# Mutating a minibinder against ribosomal protein uL22

The target is large ribosomal subunit protein uL22 from Parafrankia sp.: MADDLVDGLTRAGLPGAKATARYVHTSPTKARRVVDLVRGRSASEALDILRFAPQAASTDVYKVVASAVANAENNHNLDPATLWIGAAYVDEGPTLKRIRPRAQGRAYRIRKRTSHITVVVESREPVSTGAGARTTRRAR

The starting 70-residue minibinder is: QRLSEMSEDEQLDIFISFLQAFDKARKEKGKESPEEISDFLKSWTEIQEKGLEIEEIKRIFDKYLESFLQ

Modelled complex:
């Protein structure tokens, strides 16, 4: 029953957004390996890692992170440069059944696990450490 | 054995190993900017495109990390 977002705030009380991809055609185990790589990183760093990680599930996780960032930018006017992955997790989806064409007179059923991938990003504005802090313009 | 000839899980294991070593080195130097990880990832991409043997890749990354730590 824990909500990832309440009134645009994450569980840490920071402005944020989330995205979920459901019924992704990858096993939860594989997806979790990738999600674990990027949990707690900045969104920009996570996207870079996901572009280059050598696993098919990285593409799926990349899309979810990118969607969460876009949601934060477009729907909540958050600066993508301030976004961090505050939560990321994989839920097991239904197992899809598929019938493989006959070989030697028998049809085979194939079980394909699916995943639901959720990424929550939150804005962590850095505190200026010195002179010359720049005013950040709000995205439109 | 070339990186591209390895299984997906084996390639990921190698990638994770290098990323963890880079993360450790970055924390020791106090450098956690996104630009530094981007340089690391560019090296990974260039190596993948060259089709190098795993032992050559390990040597290149070891030298990269030694250079970074100095």
């Amino acid at each position: 029953m824990a909500d990832d977002l309440v009134d645009g705030l994450t569980r840490a009380g920071l402005p944020g957004a989330k995205a979920t991809a459901r019924y992704v055609h990858t096993s939860p185990t594989k997806a979790r390996r990738v999600v674990d790589l990027v949990r707690g990183r900045s969104a920009s760093e996570a996207l870079d890692i996901l572009r280059f990680a050598p696993q098919a599930a990285s593409t799926d996780v990349y899309k979810v992170v990118a969607s969460a960032v876009a949601n934060a930018e477009n729907n909540h006017n958050l600066d993508p440069a301030t976004l961090w992955i505050g939560a990321a997790y994989v839920d097991e989806g239904p197992t899809l059944k598929r019938i493989r064409p006959r070989a030697q007179g028998r049809a085979y059923r194939i079980r394909k696990r699916t995943s639901h991938i959720t990424v929550v990003v939150e804005s962590r504005e850095p505190v200026s450490t010195g002179a010359g802090a720049r005013t950040t313009r709000r995205a439109r | 054995q070339r990186l591209s000839e390895m299984s997906e899980d084996e390639q990921l294991d190698i990638f994770i190993s290098f990323l963890q070593a880079f993360d450790k080195a970055r924390k020791e130097k106090g450098k956690e900017s996104p630009e530094e990880i981007s340089d690391f990832l560019k090296s990974w991409t260039e190596i993948q495109e060259k089709g190098l043997e795993i032992e050559e890749i390990k040597r290149i990354f070891d030298k990269y990390l030694e250079s970074f730590l100095q």

The site on the target combines nonpolar Leu37, Ile49, Phe52, Ala53 and Pro54 with charged Arg33, Arg41, Glu45 and Asp48, plus polar Ser44 and Gln55. The binder meets it with its first two helices. All structures and binding effects here are computed, with nothing measured.

Mutations are in the binder, and each mutant is compared with the incumbent, the best design so far.

## Isoleucine 16 to leucine

This mutation leaves a weaker predicted binder. Both side chains rest against target Leu37 from helix 1. They differ only in branching, and the contacts don't explain the loss.

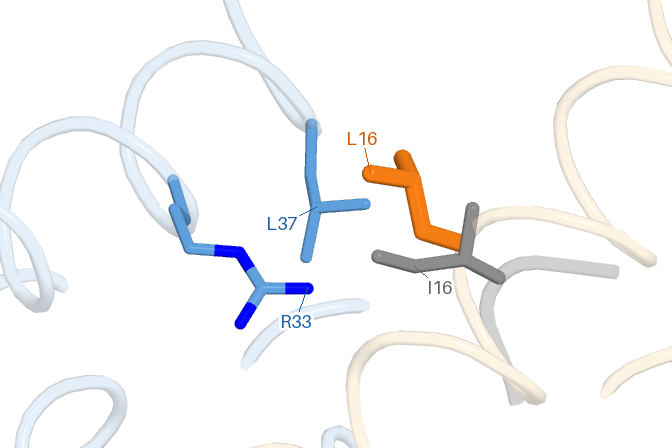
Isoleucine 16 to leucine near target Arg33 and Leu37, with the old side chain gray, the new one orange and target residues blue. In every panel, a dashed line is a polar contact in that particular model; the description keeps to bonds found in a majority of the models.

## Leucine 19 to methionine

Against the incumbent, methionine is predicted to be weaker. It keeps this helix 1 position's contact with target Ile49 and also reaches Leu37. Elsewhere, binder Asp9 gains a hydrogen bond to target Gln55, while binder Trp44 loses target Pro54. Methionine's flexibility may cost more than its reach earns.

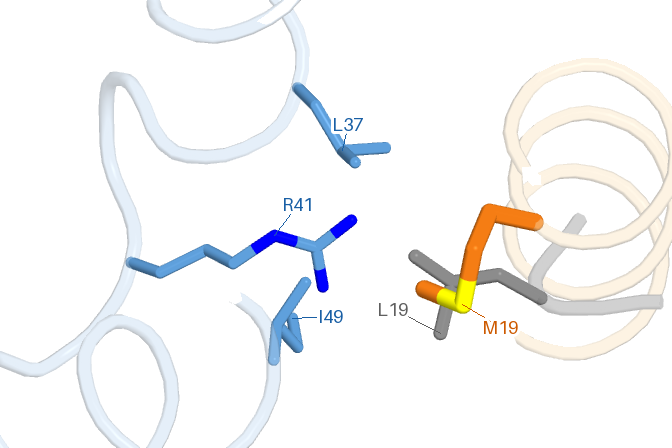
Leucine 19 to methionine, with target Leu37, Arg41 and Ile49.

## Leucine 12 to aspartate

For this mutant, we'd expect much weaker binding, and no reliable complex emerges. The helix 1 leucine lies against target Arg33 and Gln55. An acid near arginine sounds attractive, but this spot probably needs nonpolar bulk, and burying a charge is costly.

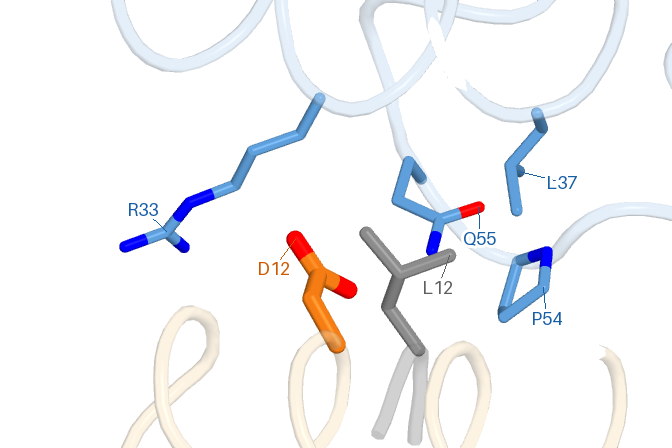
Leucine 12 to aspartate, with target Arg33, Leu37, Pro54 and Gln55.

## Aspartate 9 to glycine, phenylalanine 15 to alanine, leucine 19 to methionine

Swap these into helix 1 and predicted binding ends up far weaker, with no dependable pose. Binder Asp9 loses the charge that pairs with target Arg33, and binder Phe15 loses the ring covering target Ile49, Phe52, Ala53 and Pro54. The ring is a likely culprit, but methionine 19 already hurts alone and the effects can't be separated.

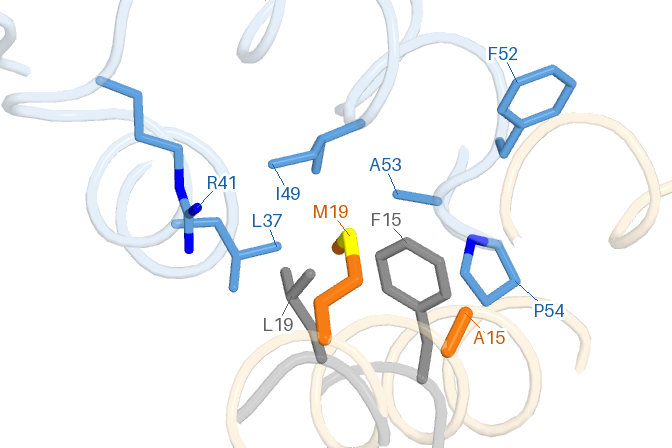
Phenylalanine 15 to alanine and leucine 19 to methionine, overlaid on the earlier pose near target Leu37, Ile49, Phe52 and Pro54.

## Glutamine 48 to leucine

This mutant roughly keeps its predicted affinity, and the incumbent stays. The helix 2 glutamine only grazes target Phe52 and Pro54, and leucine makes no lasting contact, suggesting a peripheral position. Binder Trp44 again loses target Pro54, so that contact alone seems dispensable.

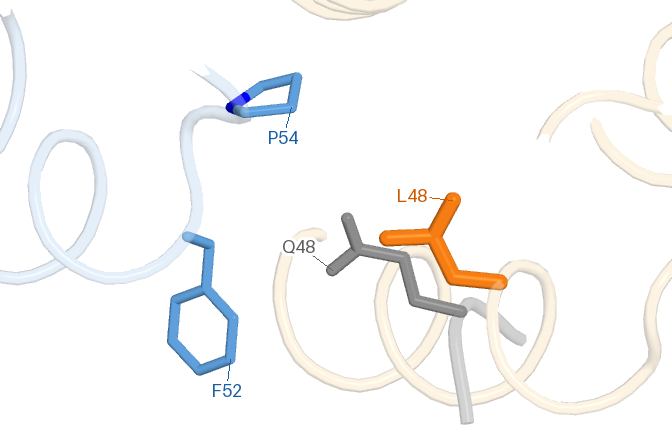
Glutamine 48 to leucine, with target Phe52 and Pro54.

## Aspartate 23 to serine, isoleucine 37 to leucine, leucine 41 to glutamate

Once these are made, the modelled interaction is badly undermined and the pose becomes uncertain. Serine cannot replace binder Asp23's salt bridge to target Arg41. In helix 2, leucine reshapes the side chain facing target Glu45 and Ile49, while glutamate puts an acid where leucine touched target Asp48, Ile49 and Phe52. Repulsion from Asp48 is plausible, though untested alone.

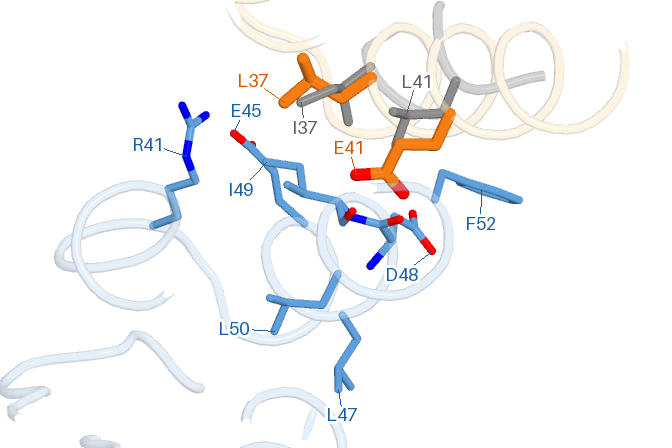
Leucine 41 to glutamate and isoleucine 37 to leucine, overlaid on the earlier pose near target Glu45, Asp48, Ile49 and Phe52.

## Leucine 12 to methionine

Methionine here yields a stronger predicted binder, which becomes the incumbent. It retains target Arg33 and Gln55 and adds Ala53 and Pro54, while binder Asp9 gains a hydrogen bond to target Gln55. A longer, uncharged chain seems to fill space along this target loop that leucine leaves open and aspartate is ill suited to.

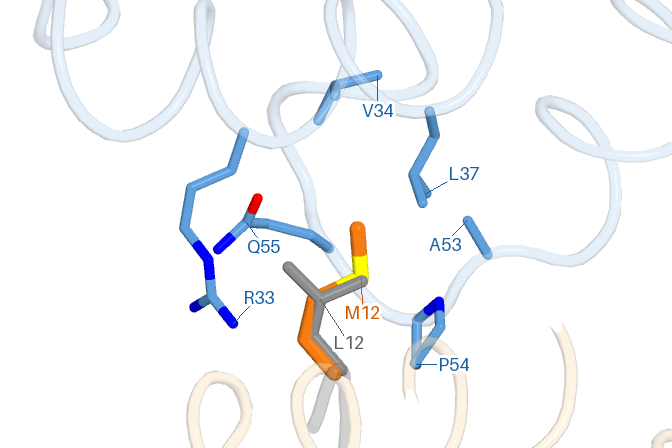
Leucine 12 to methionine, with target Arg33, Ala53, Pro54 and Gln55.

## Isoleucine 37 to glycine

Next to the incumbent, now carrying Met12, this mutant is computed to be far weaker. Isoleucine's packing against target Glu45 and Ile49 disappears, and binder Trp44 loses target Pro54. Glycine probably leaves a gap and may also loosen helix 2.

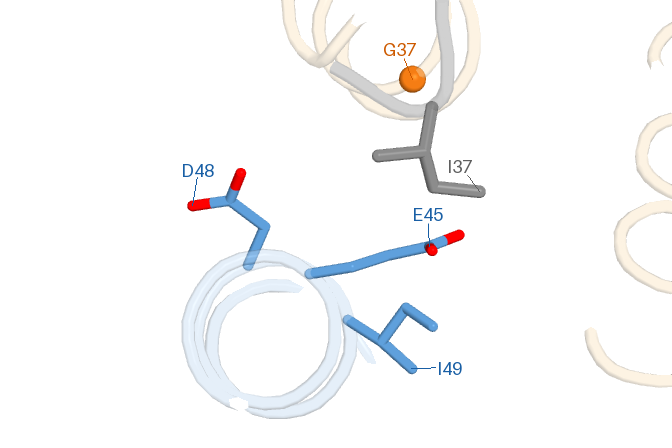
Isoleucine 37 to glycine, with target Glu45, Asp48 and Ile49.

## Leucine 41 to asparagine

We'd expect this mutant to bind more weakly than the incumbent. Asparagine keeps target Phe52 and hydrogen-bonds to the backbone of Asp48, but gives up packing against Asp48 and Ile49. Binder Phe15 also picks up target Phe52. The polar bond apparently cannot repay the lost nonpolar cover.

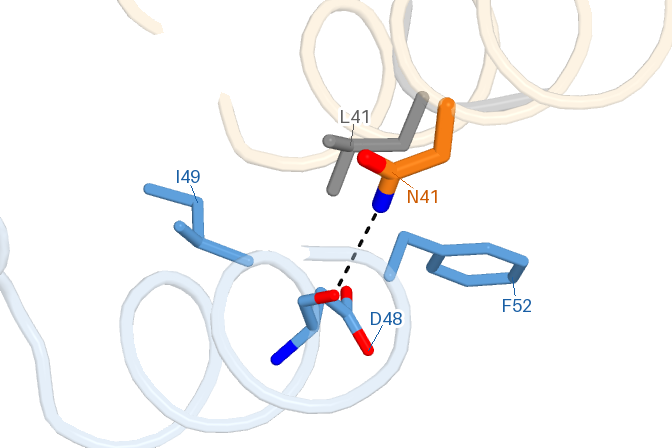
Leucine 41 to asparagine, with target Asp48, Ile49 and Phe52.

## Arginine 26 to lysine

Put lysine here and predicted binding ends up weaker. Both residues bridge from helix 1 to target Glu45 while sitting near the like charge of target Arg41, and binder Phe15 gains target Phe52. Arginine's broader charged group may pair better, but the contacts show no clear cause.

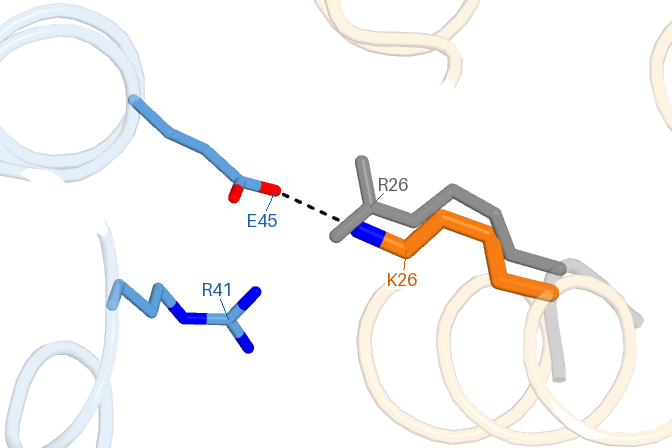
Arginine 26 to lysine, with target Arg41 and Glu45.

## Glutamate 8 to aspartate, methionine 12 to leucine, aspartate 23 to glutamate

This mutant loses a great deal of predicted affinity. Binder Glu8 lies against target Gln55 and hydrogen-bonds to the backbone of Ala56, whereas the shorter aspartate just brushes Pro54 and Gln55. Leucine 12 surrenders target Ala53 and Pro54, undoing the earlier gain. Glutamate 23 keeps the bridge to target Arg41, still close to Glu45. Conservative swaps can evidently add up.

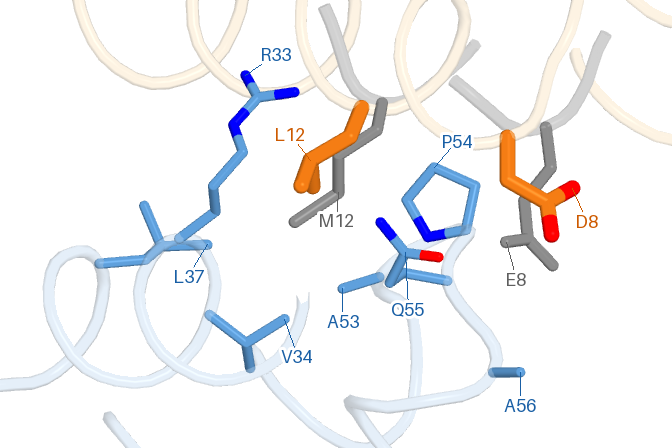
Methionine 12 to leucine and glutamate 8 to aspartate, with target Arg33, Pro54, Gln55 and Ala56.

## Isoleucine 37 to glutamine

With glutamine in place, the modelled interaction is severely weakened. It still touches target Glu45 and Ile49, and even hydrogen-bonds to Glu45's backbone. Taken with the glycine result, this suggests the position needs nonpolar bulk, since a partly buried amide pays for shedding water.

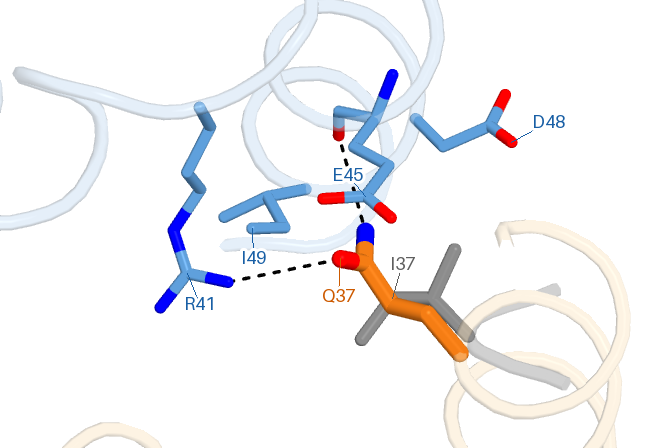
Isoleucine 37 to glutamine, with target Glu45, Asp48 and Ile49.

## Isoleucine 16 to glutamine, arginine 26 to serine, leucine 41 to arginine

These leave a far weaker predicted binder with no trustworthy pose. Glutamine puts a polar group by target Leu37, and serine removes the bridge to target Glu45. Arginine could in principle pair with target Asp48, but replaces the leucine covering Ile49 and Phe52. Blame can't be assigned to any one.

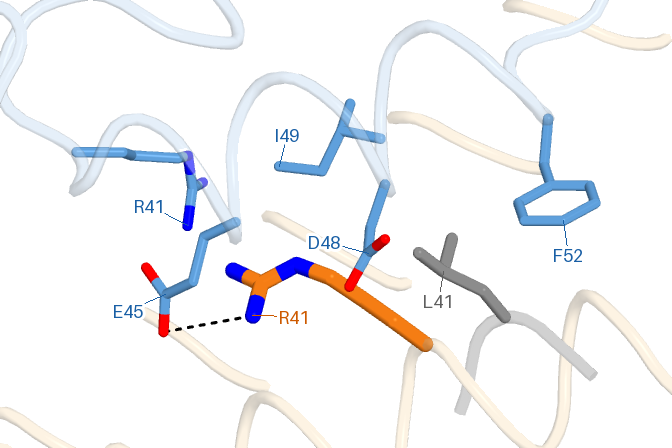
Leucine 41 to arginine, with target Asp48, Ile49 and Phe52.

## Leucine 19 to arginine, aspartate 23 to methionine, tryptophan 44 to phenylalanine

Versus the incumbent, the prediction is much weaker, without a settled binding mode. Binder Leu19 touches target Leu37, Arg41 and Ile49, so arginine brings like charges together just as methionine removes Arg41's acidic partner. In helix 2, phenylalanine lacks the ring NH that tryptophan offers to target Phe52's backbone. Any of these could contribute.

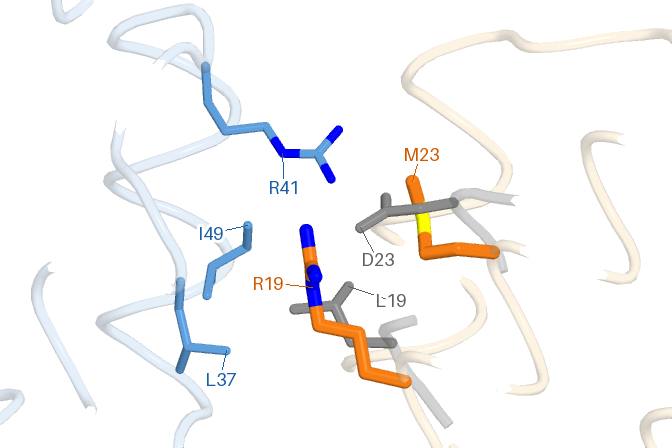
Leucine 19 to arginine and aspartate 23 to methionine, with target Leu37, Arg41 and Ile49.

## Glutamate 32 to asparagine, serine 38 to arginine, threonine 45 to glycine

For this combination, we'd expect stronger binding, and it becomes the incumbent. In helix 2, serine hardly reaches target Asp48, but arginine forms a salt bridge with it and a hydrogen bond to target Ser44. Glycine gives up most of threonine's contact with target Phe52, which binder Phe15 picks up. Loop position 32 has no stable target contact either way. Arginine is the most tempting explanation, but no mutant isolates it.

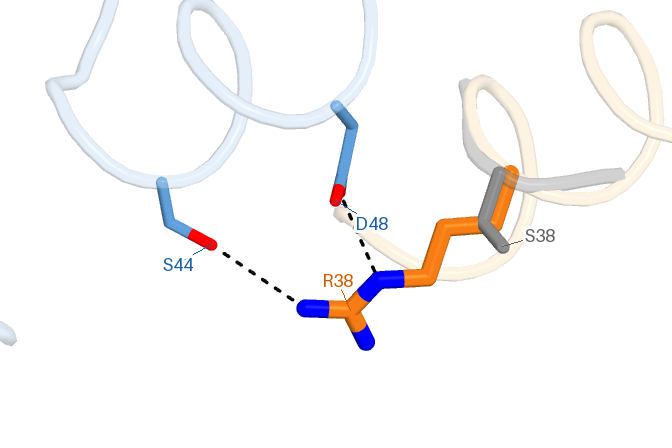
Serine 38 to arginine, with target Ser44 and Asp48.

## Isoleucine 16 to alanine, lysine 27 to glutamate, isoleucine 60 to valine

Make these swaps and predicted binding stays about level, so the incumbent stands. Alanine only skims target Leu37, while binder Met12 trades target Ala53 for Val34. Positions 27 (helix 1) and 60 (helix 3) make no persistent target contact before or after. Bulk at 16 seems optional in this background, despite leucine's earlier penalty.

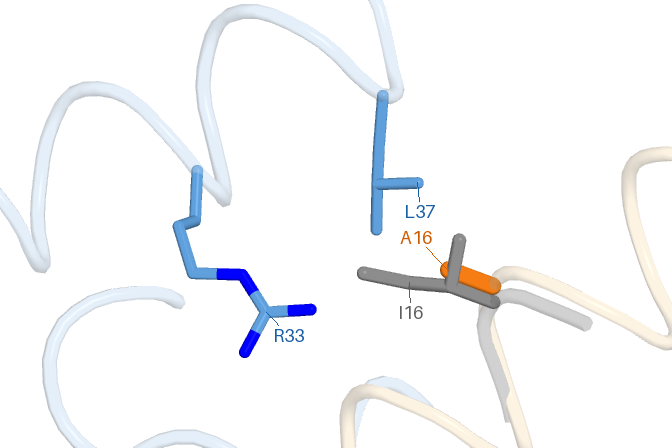
Isoleucine 16 to alanine, with target Arg33 and Leu37.

## The final design

The best design carries leucine 12 to methionine, glutamate 32 to asparagine, serine 38 to arginine and threonine 45 to glycine. It is predicted to bind far better than the start, with a confidently modelled interface.

Its sequence is: QRLSEMSEDEQMDIFISFLQAFDKARKEKGKNSPEEIRDFLKSWGEIQEKGLEIEEIKRIFDKYLESFLQ

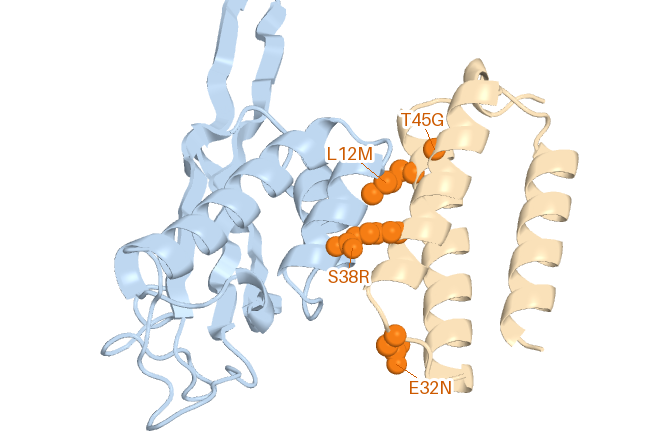
The final complex, with the target pale blue, the binder pale orange and side chains that differ from the start as orange spheres.

## What this target wants

The predictions favor nonpolar cover over the target's stretch from Ile49 to Pro54. Single mutations support methionine at binder position 12, leucine at 19 and 41, and isoleucine at 37. Binder Phe15 and Trp44 also look important, though they are changed only in combinations.

Around that core, the models favor complementary charges: binder Asp13 with target Arg33, Asp23 with target Arg41, Arg26 with target Glu45, and Arg38 with target Asp48. Binder Glu8 reaches the backbone of target Ala56. Of these polar residues, only Arg26 is tested alone, and it beats lysine.

The predictions argue against an acid at binder position 12, glycine at 37, and polar replacements at 37 or 41, even ones that add a hydrogen bond.